The target is IS222, of the IS3 family, from Pasteurellaceae.

Target sequence: MVKLFTPEYKKQCVDMVLEGKHSVTQVCKMMRVSQSALNRWRRQFLAEQQGITPTAPAISAEQREIQRLRAENEQLRSDNALLKKVSAFLLEKS

Starting antibody Fv, numbered sequentially along each chain: VH: QVQLQESGPGLVKPSQTLSLTCSFSGFSLTTFGVGVGWIRQPSGKGLEWLAHINSRDRKNYNPSLKSRLTISKDTSKNQVSLKITSVTAADTAVYFCAHLDALTNSFSYWGQGTLVTVSS VL: DIQMTQSTSSLSASVGDRVTITCRASQSVDLDLNWYQQKPGKAVKLLIYYTDYLQSGVPSRFSGSGSGTDYTLTISSLQQEDFATYFCQQSNDYPLTFGQGTKLEIK

Modelled complex:
């Protein structure tokens, strides 16, 4: 069975590793996640800390905000392109 | 630039308590996921992890030393201390402190080490 | 405790050689494996963390690989400054443990 985890749950697991009270193995047992899943999230978080924006939803707050801003920028650029097309059309018909 | 430096007594008599201090700069023990650890190396031998402490005052000790270890920090002075009670000749080693990345439990930056000899 | 074994305690090679140093864990460490370099009179230096991530400032001739219980450090073209002792260290479970080291000597 494939389980889907929210970015918040992934961050909770990574934060338990960062807290340093528990080993990776112990975190897996406590959070009922596979070691392979936790290791994927640890590697993703490492990349995010190096400034790499993931294609999947980011685990770090900084990278999640970068993803949100990029999505907003893309939407604004699309809206602006549409407005330019409409304006040019209206000027031609007038 | 990250730097760490160990200081200690050099010579300690058997049964006494060995006290070591790590002074560091270029990072803070207020940052989540950052720690400082102690590793020792007897002459001509391998490395042995002793203990580490992180920004949230989480402490982890090597159980092989039977709770002879006490690690503590002074965040305002950028210092971490290690005490080893009831020392014997087996505790003669070079002692290193090192910056710890808690995500990977890797020791990213090390001090030069300080030699401690336990001798009567 | 997870025991880390570096089967070769001493290795001789020439400048320009490709060198491989191995590390075996007594149980799986699932990529939680770091490599360090130690030179006499100098601070120990982290080379590779989490199996194959290169630490900042480490030359690209160093690389790591492995999985499960078997891990390797590779130096693709040995340089004079690479004469040192190399240690592996696992981070999968407490206590954190090191291999006994492999001393690399230049012929």
């Amino acid at each position: 069975m494939v389980k889907l985890f929210t970015p918040e749950y992934k961050k909770q697991c990574v934060d338990m590793v960062l807290e340093g009270k528990h080993s990776v193995t112990q975190v897996c047992k406590m959070m009922r996640v596979s070691q392979s899943a936790l290791n994927r999230w640890r590697r993703q978080f490492l990349a995010e800390q190096q400034g790499i924006t993931p294609t999947a939803p980011a685990i770090s707050a900084e990278q999640r905000e970068i993803q949100r801003l990029r999505a907003e920028n893309e939407q604004l650029r699309s809206d602006n392109a549409l407005l330019k097309k409409v304006s040019a059309f209206l000027l031609e018909k007038s | 630039q990250v730097q760490l430096q160990e200081s200690g007594p050099g010579l300690v008599k058997p049964s006494q308590t060995l006290s070591l201090t790590c002074s560091f700069s270029g990072f803070s023990l207020t940052t989540f996921g950052v720690g400082v650890g102690w590793i020792r190396q007897p002459s001509g031998k391998g490395l042995e992890w002793l203990a580490h402490i992180n920004s949230r005052d989480r402490k982890n000790y090597n159980p092989s030393l039977k709770s002879r270890l006490t690690i503590s920090k002074d965040t305002s002075k950028n210092q971490v201390s290690l005490k080893i009670t009831s020392v014997t000749a087996a505790d003669t080693a070079v002692y290193f402190c090192a910056h710890l990345d808690a995500l990977t439990n890797s020791f990213s930056y090390w001090g030069q080490g300080t030699l401690v000899t336990v001798s009567s | 405790d997870i025991q880390m074994t570096q089967s070769t305690s001493s290795l001789s090679a020439s400048v320009g050689d490709r060198v491989t140093i191995t590390c075996r864990a007594s149980q799986s460490v699932d990529l939680d494996l770091n490599w360090y370099q130690q030179k006499p009179g100098k601070a120990v230096k982290l080379l590779i963390y989490y199996t194959d991530y290169l630490q900042s400032g480490v030359p690209s001739r160093f690389s790591g690989s492995g999985s499960g219980t078997d891990y390797t450090l590779t130096i693709s073209s040995l340089q004079q400054e690479d004469f040192a002792t190399y240690f592996c260290q696992q981070s999968n479970d407490y206590p954190l443990t090191f291999g006994q080291g492999t001393k690399l000597e230049i012929k």

All structures here are computed rather than measured, and each outcome reflects how a structure prediction model scores that variant's interface.

The first step makes the light-chain mutation L:D30E, and the variant ranks level with the start. In CDR-L1, L:Asp30 rests against the target's Gln35 and hydrogen-bonds to Asn39 through both its backbone and its side chain (target residues carry no H: or L: prefix). The longer glutamate keeps the Gln35 contact and the backbone bond but loses the side-chain bond, which therefore seems to matter little. The starting sequence remains the working design, the one that each new variant is built from and compared with.

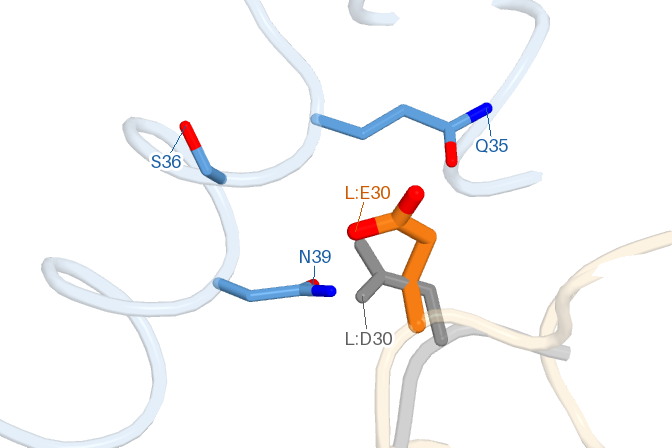
L:D30E is shown near Gln35, Ser36 and Asn39, with the old side chain gray, the new one orange and target residues blue. The close-ups each come from a single predicted structure, whose polar contacts are dashed; some don't hold up in repeat predictions, and the text doesn't count them.

Next comes L:Y94D in CDR-L3, which leaves predicted binding about the same. L:Tyr94 lies against Ser23 and hydrogen-bonds to the Gly20 backbone, whereas aspartate makes no lasting contact. The heavy chain rearranges its contacts: H:Phe32 leaves Leu18 and H:Asn60 leaves Gly20, but H:Gly33 bonds to the Leu18 backbone, H:Asn54 switches from Glu19 to Gly20, and H:Arg56 forms a salt bridge with Glu19. These gains may offset the losses. Tyrosine stays.

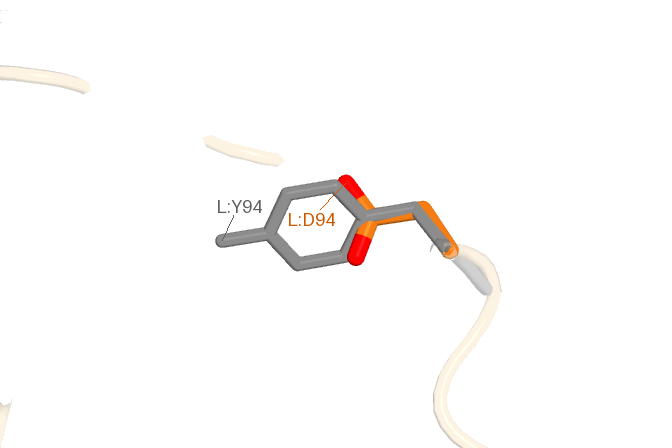
L:Y94D is shown with the old binder laid onto the new pose.

Combining H:F32L with L:Y50E gives a poorer predicted binder. H:Phe32 in CDR-H1 covers Asp15, Leu18 and Glu19, while L:Tyr50 in CDR-L2 lies across Arg42, Arg43 and Leu46. The variant cannot be placed reliably on the target, so its contacts are unknown. Losing aromatic surface may cost more than an acid near the arginines can recover, but neither mutation can be blamed alone. Both are dropped.

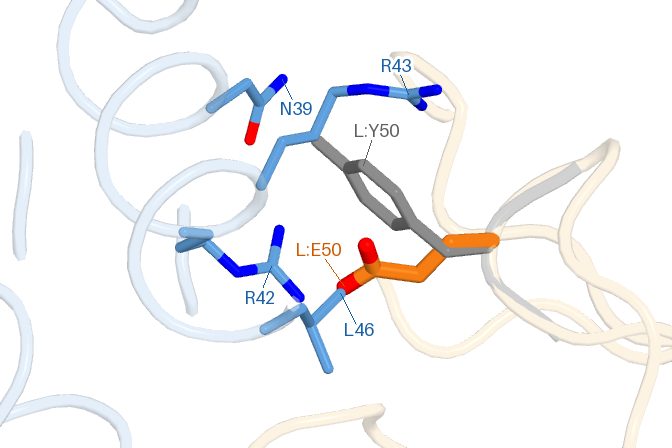
L:Y50E appears beside Asn39, Arg42, Arg43 and Leu46, with the variant laid onto the earlier design's pose.

With H:T104V in CDR-H3, the design ranks higher. Threonine only grazes Arg42 and Leu46, and valine, which has a methyl in place of the hydroxyl, only grazes Arg42. These local contacts do not explain the gain. The effect may be indirect, since L:Tyr50 acquires a hydrogen bond to the Asn39 backbone. H:Val104 joins the working design.

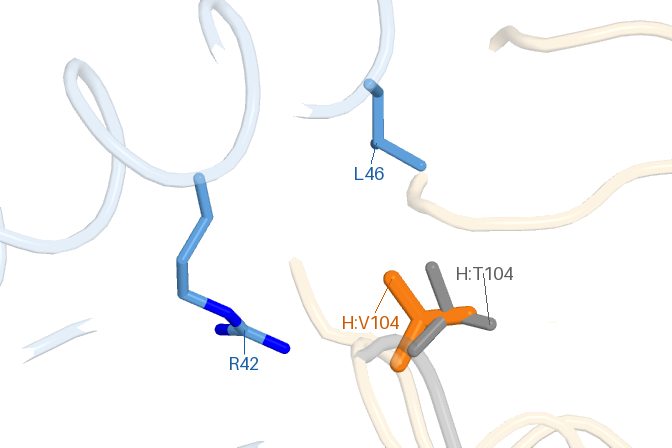
H:T104V is drawn with Arg42 and Leu46.

Back in CDR-L1, L:D30G is predicted to bind more tightly. The aspartate touches Gln35 and bonds to Asn39 through its backbone, while glycine merely brushes Asn39. A hydrogen bond from framework residue L:Tyr49 to Gln50 also disappears. Lost contacts do not account for an improvement, but the loop may settle more comfortably with a flexible residue that has no side chain to accommodate. The mutation is carried forward.

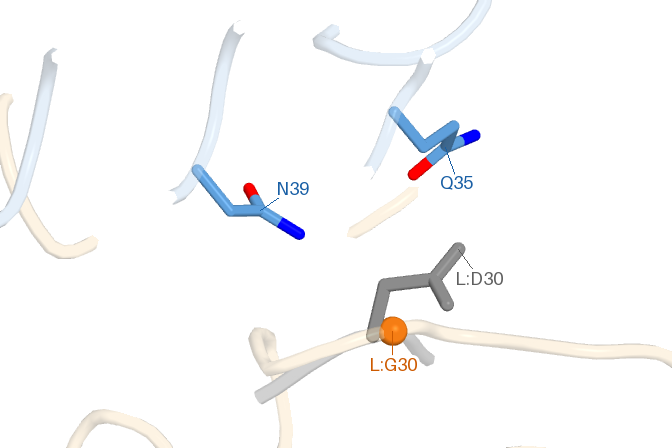
L:D30G is seen next to Gln35 and Asn39.

The following step pairs L:D52T with L:N92S, and the ranking hardly moves. Threonine in CDR-L2 gives up the salt bridge between L:Asp52 and Arg43. In CDR-L3, serine preserves the asparagine's hydrogen bonds to Thr25 and Gln35, though not its backbone bond to Val24. Meanwhile H:Val104 meets Leu46 and L:Leu31 meets Arg43, so the lost bonds may be either dispensable or compensated. The working design is unchanged.

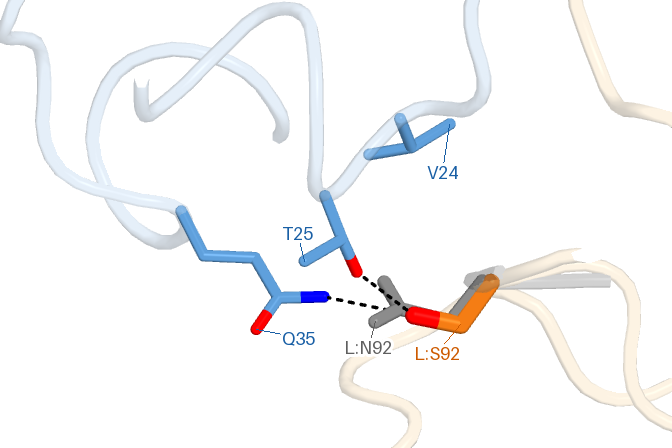
L:N92S is shown among Val24, Thr25 and Gln35.

H:F32L together with L:N92Y is far inferior by the score. H:Leu32 touches the same residues as the phenylalanine. L:Tyr92 still hydrogen-bonds to Thr25 and Gln35, but its backbone no longer pairs with those of Val24 and Thr25. The bonds from L:Asp93 to Ser23 and from H:Asn60 to Gly20 also go, although L:Tyr49 and L:Tyr53 gain bonds elsewhere. The bulky ring may push CDR-L3 out of register, but a cost from H:F32L cannot be excluded. Neither is kept.

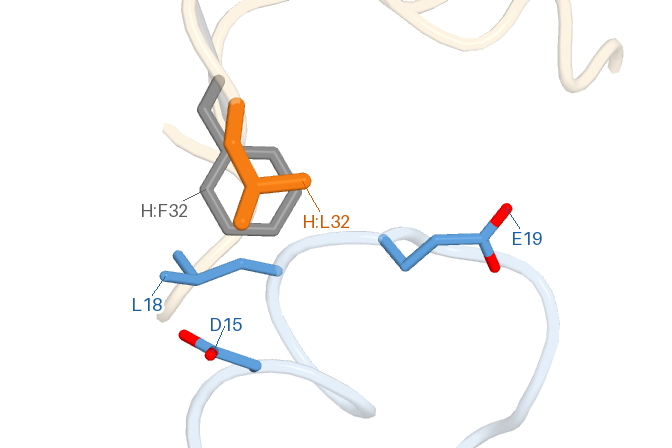
H:F32L is drawn against Asp15, Leu18 and Glu19.

In CDR-H2, H:N60D ranks far lower. The amide of H:Asn60 hydrogen-bonds to the Gly20 backbone. Aspartate has a similar shape but cannot donate such a bond, and it scarcely reaches Gly20. Contacts around Glu19 shift too, as H:Arg56 gains a salt bridge and H:Arg58 loses its packing there. A negative charge near backbone carbonyls and Glu19 is a plausible cause of the drop. Asparagine is retained.

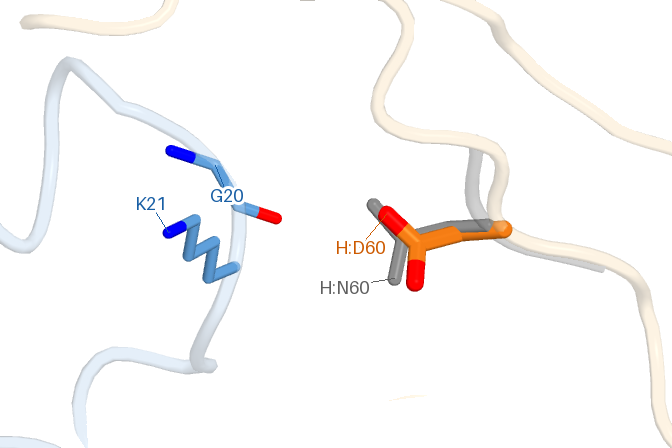
H:N60D appears with Gly20 and Lys21.

L:S91A makes neither a better nor a poorer predicted binder. Serine and alanine both sit at the fringe of Val24, suggesting that this CDR-L3 hydroxyl contributes little. L:Tyr50 gains contact with Leu46 without evident benefit, and the mutation is not adopted.

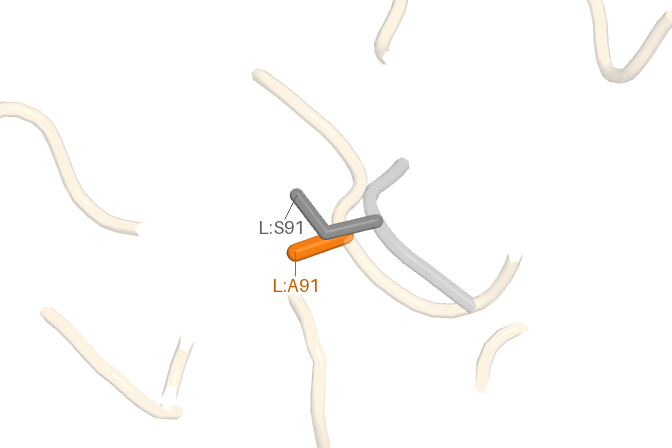
The site of L:S91A is shown in close-up.

The variant carrying L:G30Q is predicted to bind more weakly. Glutamine restores the Gln35 contact and the backbone bond to Asn39 that glycine lacks. In exchange, Asn39 loses its contact with L:Leu31 and its backbone bond to L:Tyr50, and H:Arg58 no longer rests against Glu19. Aspartate, glutamate and glutamine all reach Gln35, yet glycine is favored, so a side chain here may keep neighboring residues from their best positions. Glycine stays.

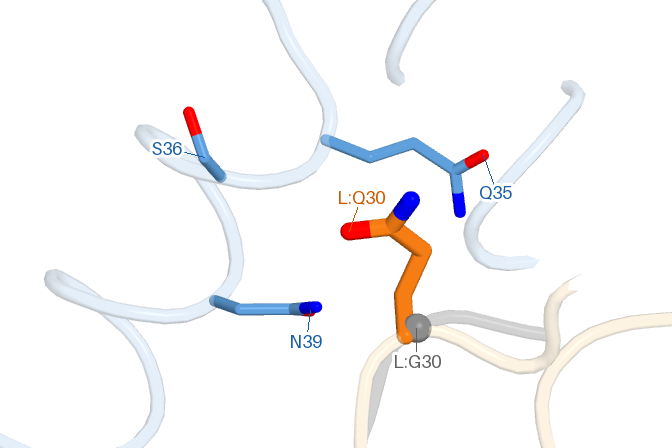
L:G30Q is shown beside Gln35, Ser36 and Asn39.

H:L103D in CDR-H3 yields a far poorer predicted binder. H:Leu103 nestles among Leu18, Arg42, Phe45 and Leu46, and its backbone hydrogen-bonds to Arg42. With aspartate, the model finds no trustworthy binding arrangement. The likely reason is that this largely hydrophobic patch suits a nonpolar side chain, and burying a carboxylate is costly even beside an arginine. The working design keeps leucine.

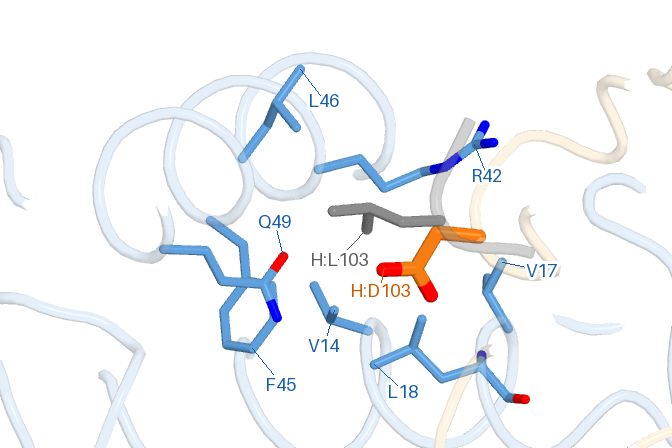
H:L103D is laid onto the earlier design's pose, amid target residues that include Leu18, Arg42, Phe45 and Leu46.

Another step combines H:R58V with L:N92I, and the result is superior by the score. In CDR-H2, H:Arg58 lies against Glu19 and forms a salt bridge with it, whereas valine leans on Lys21. L:Ile92 gives up the asparagine's side-chain bonds to Thr25 and Gln35, but keeps the backbone pairing with Val24 and Thr25 and adds nonpolar contact with Val24. Removing a positive charge near Lys21 may help, as may covering Val24, but their contributions cannot be separated. Both mutations enter the working design.

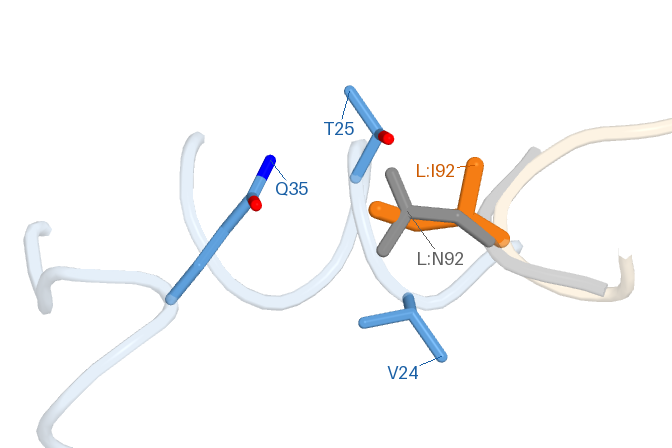
L:N92I is drawn with Val24, Thr25 and Gln35.

On this background, H:N60L ranks about the same. Leucine loses the hydrogen bond to Gly20 and only skims Gly20 and Lys21, while L:Asp52 regains its salt bridge with Arg43. The Gly20 bond thus looks expendable, which points to charge as the trouble with aspartate, although the two mutations are tested on different backgrounds. Asparagine remains.

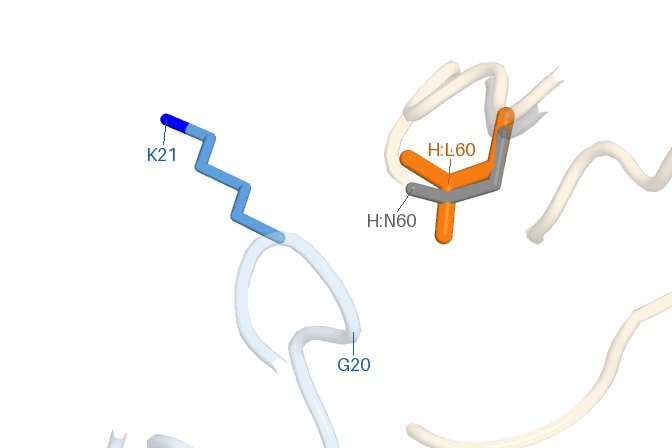
H:N60L is seen near Gly20 and Lys21.

Predicted binding is essentially unchanged by L:S91G. Like serine, glycine makes only glancing contact with Val24. L:Tyr50 picks up Leu46, and L:Ile92 loses its backbone bond to Thr25 while holding the one to Val24. The small residues tried at this position seem interchangeable, and serine is left in place.

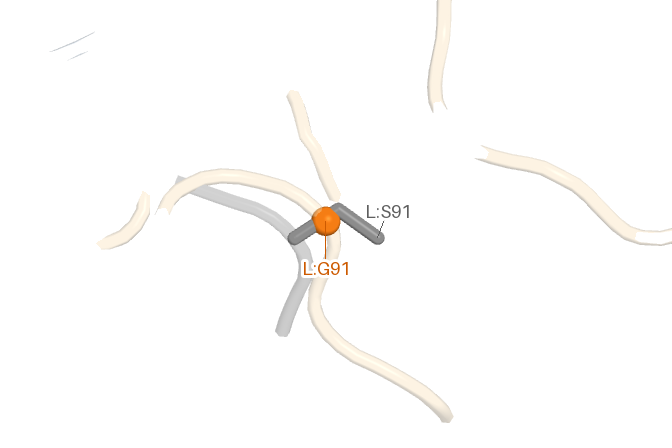
A close-up shows the site of L:S91G.

Lengthening an acid in CDR-L1 with L:D32E makes the design rank lower. Glutamate keeps the salt bridge that L:Asp32 forms with Arg42 and also touches Val24. In addition, the L:Gly30 backbone bonds to Gln35 and L:Asp52 pairs with Arg43. These contacts do not explain the decline, though the longer side chain may fit less comfortably. The mutation is set aside.

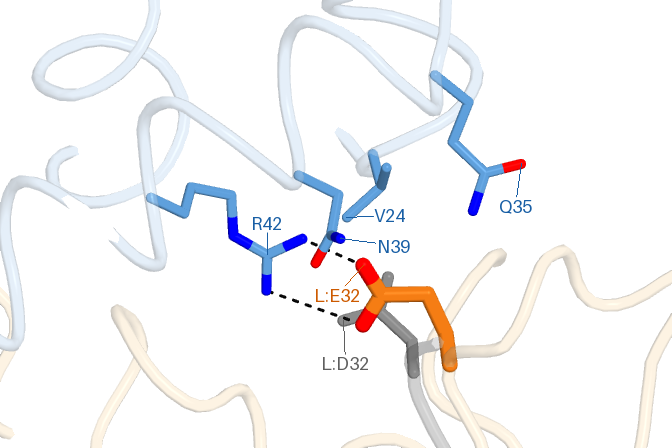
L:D32E appears among Val24, Gln35, Asn39 and Arg42.

When L:D32G is paired with L:Y53R, the variant is predicted to bind more weakly. Glycine forfeits the Arg42 salt bridge and only brushes Asn39. In CDR-L2, L:Tyr53 spans Arg43 and Leu46, while arginine loses Leu46 and sets a positive charge against Arg43. H:Leu103 also loses its packing against Arg42, and L:Tyr50 its bond to Asn39, despite gains elsewhere. Both mutations plausibly make the binder a poorer match for this basic helix, and neither is carried forward.

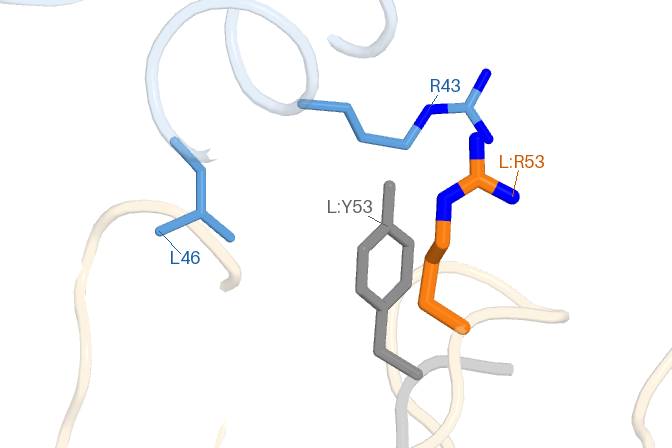
L:Y53R is shown with Arg43 and Leu46.

L:D93Y in CDR-L3 is inferior by the score. L:Asp93 hydrogen-bonds to Ser23, whereas tyrosine lies against Thr25. Neighboring L:Ile92 also comes to rest on Thr25 but loses its backbone pairing with Val24 and Thr25. As in the variant containing L:N92Y, a large ring may displace the loop. Aspartate is kept.

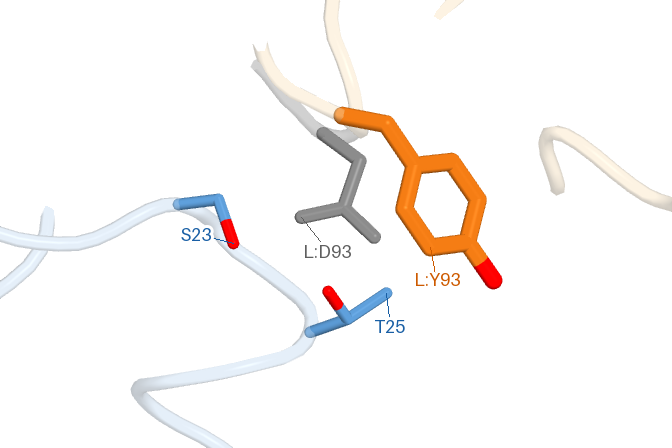
L:D93Y is drawn beside Ser23 and Thr25.

The best design of the series carries H:R58V, H:T104V, L:D30G and L:N92I. It ranks far higher than the start, and its interface is predicted with moderate confidence.

Final sequence: VH: QVQLQESGPGLVKPSQTLSLTCSFSGFSLTTFGVGVGWIRQPSGKGLEWLAHINSRDVKNYNPSLKSRLTISKDTSKNQVSLKITSVTAADTAVYFCAHLDALVNSFSYWGQGTLVTVSS VL: DIQMTQSTSSLSASVGDRVTITCRASQSVGLDLNWYQQKPGKAVKLLIYYTDYLQSGVPSRFSGSGSGTDYTLTISSLQQEDFATYFCQQSIDYPLTFGQGTKLEIK

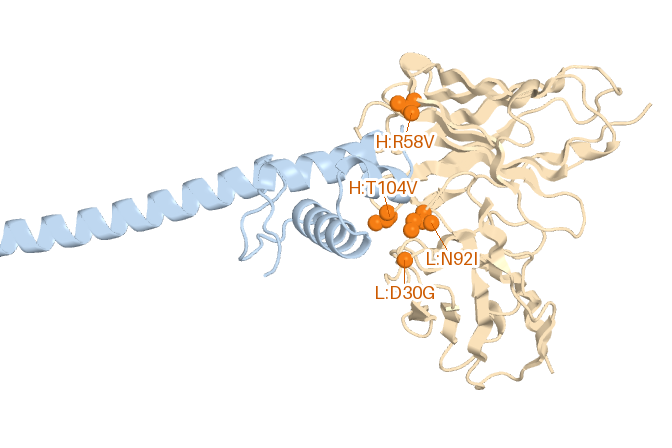
The whole final complex is shown with the target pale blue, the binder pale orange and the side chains that differ from the start as orange spheres.

Against this target, the predictions favor a hydrophobic anchor, H:Leu103, in the patch formed by Leu18, Arg42, Phe45 and Leu46, with a short acid, L:Asp32, paired to Arg42. Aromatic residues flank it: H:Phe32 over Asp15, Leu18 and Glu19, and L:Tyr50 and L:Tyr53 along the helix bearing Arg43, though the evidence for these comes only from paired mutations. In CDR-L3, the favored arrangement has the backbone of L:Ile92 bonded to Val24 and Thr25, and L:Asp93 bonded to Ser23.

Around that core, the predictions prefer glycine at L:30, valine at H:104, and valine at H:58 together with isoleucine at L:92. They disfavor aspartate at H:103 or H:60, a longer acid at L:32, a more positive surface facing Arg42 and Arg43, and bulky rings that appear to break the CDR-L3 backbone pairing.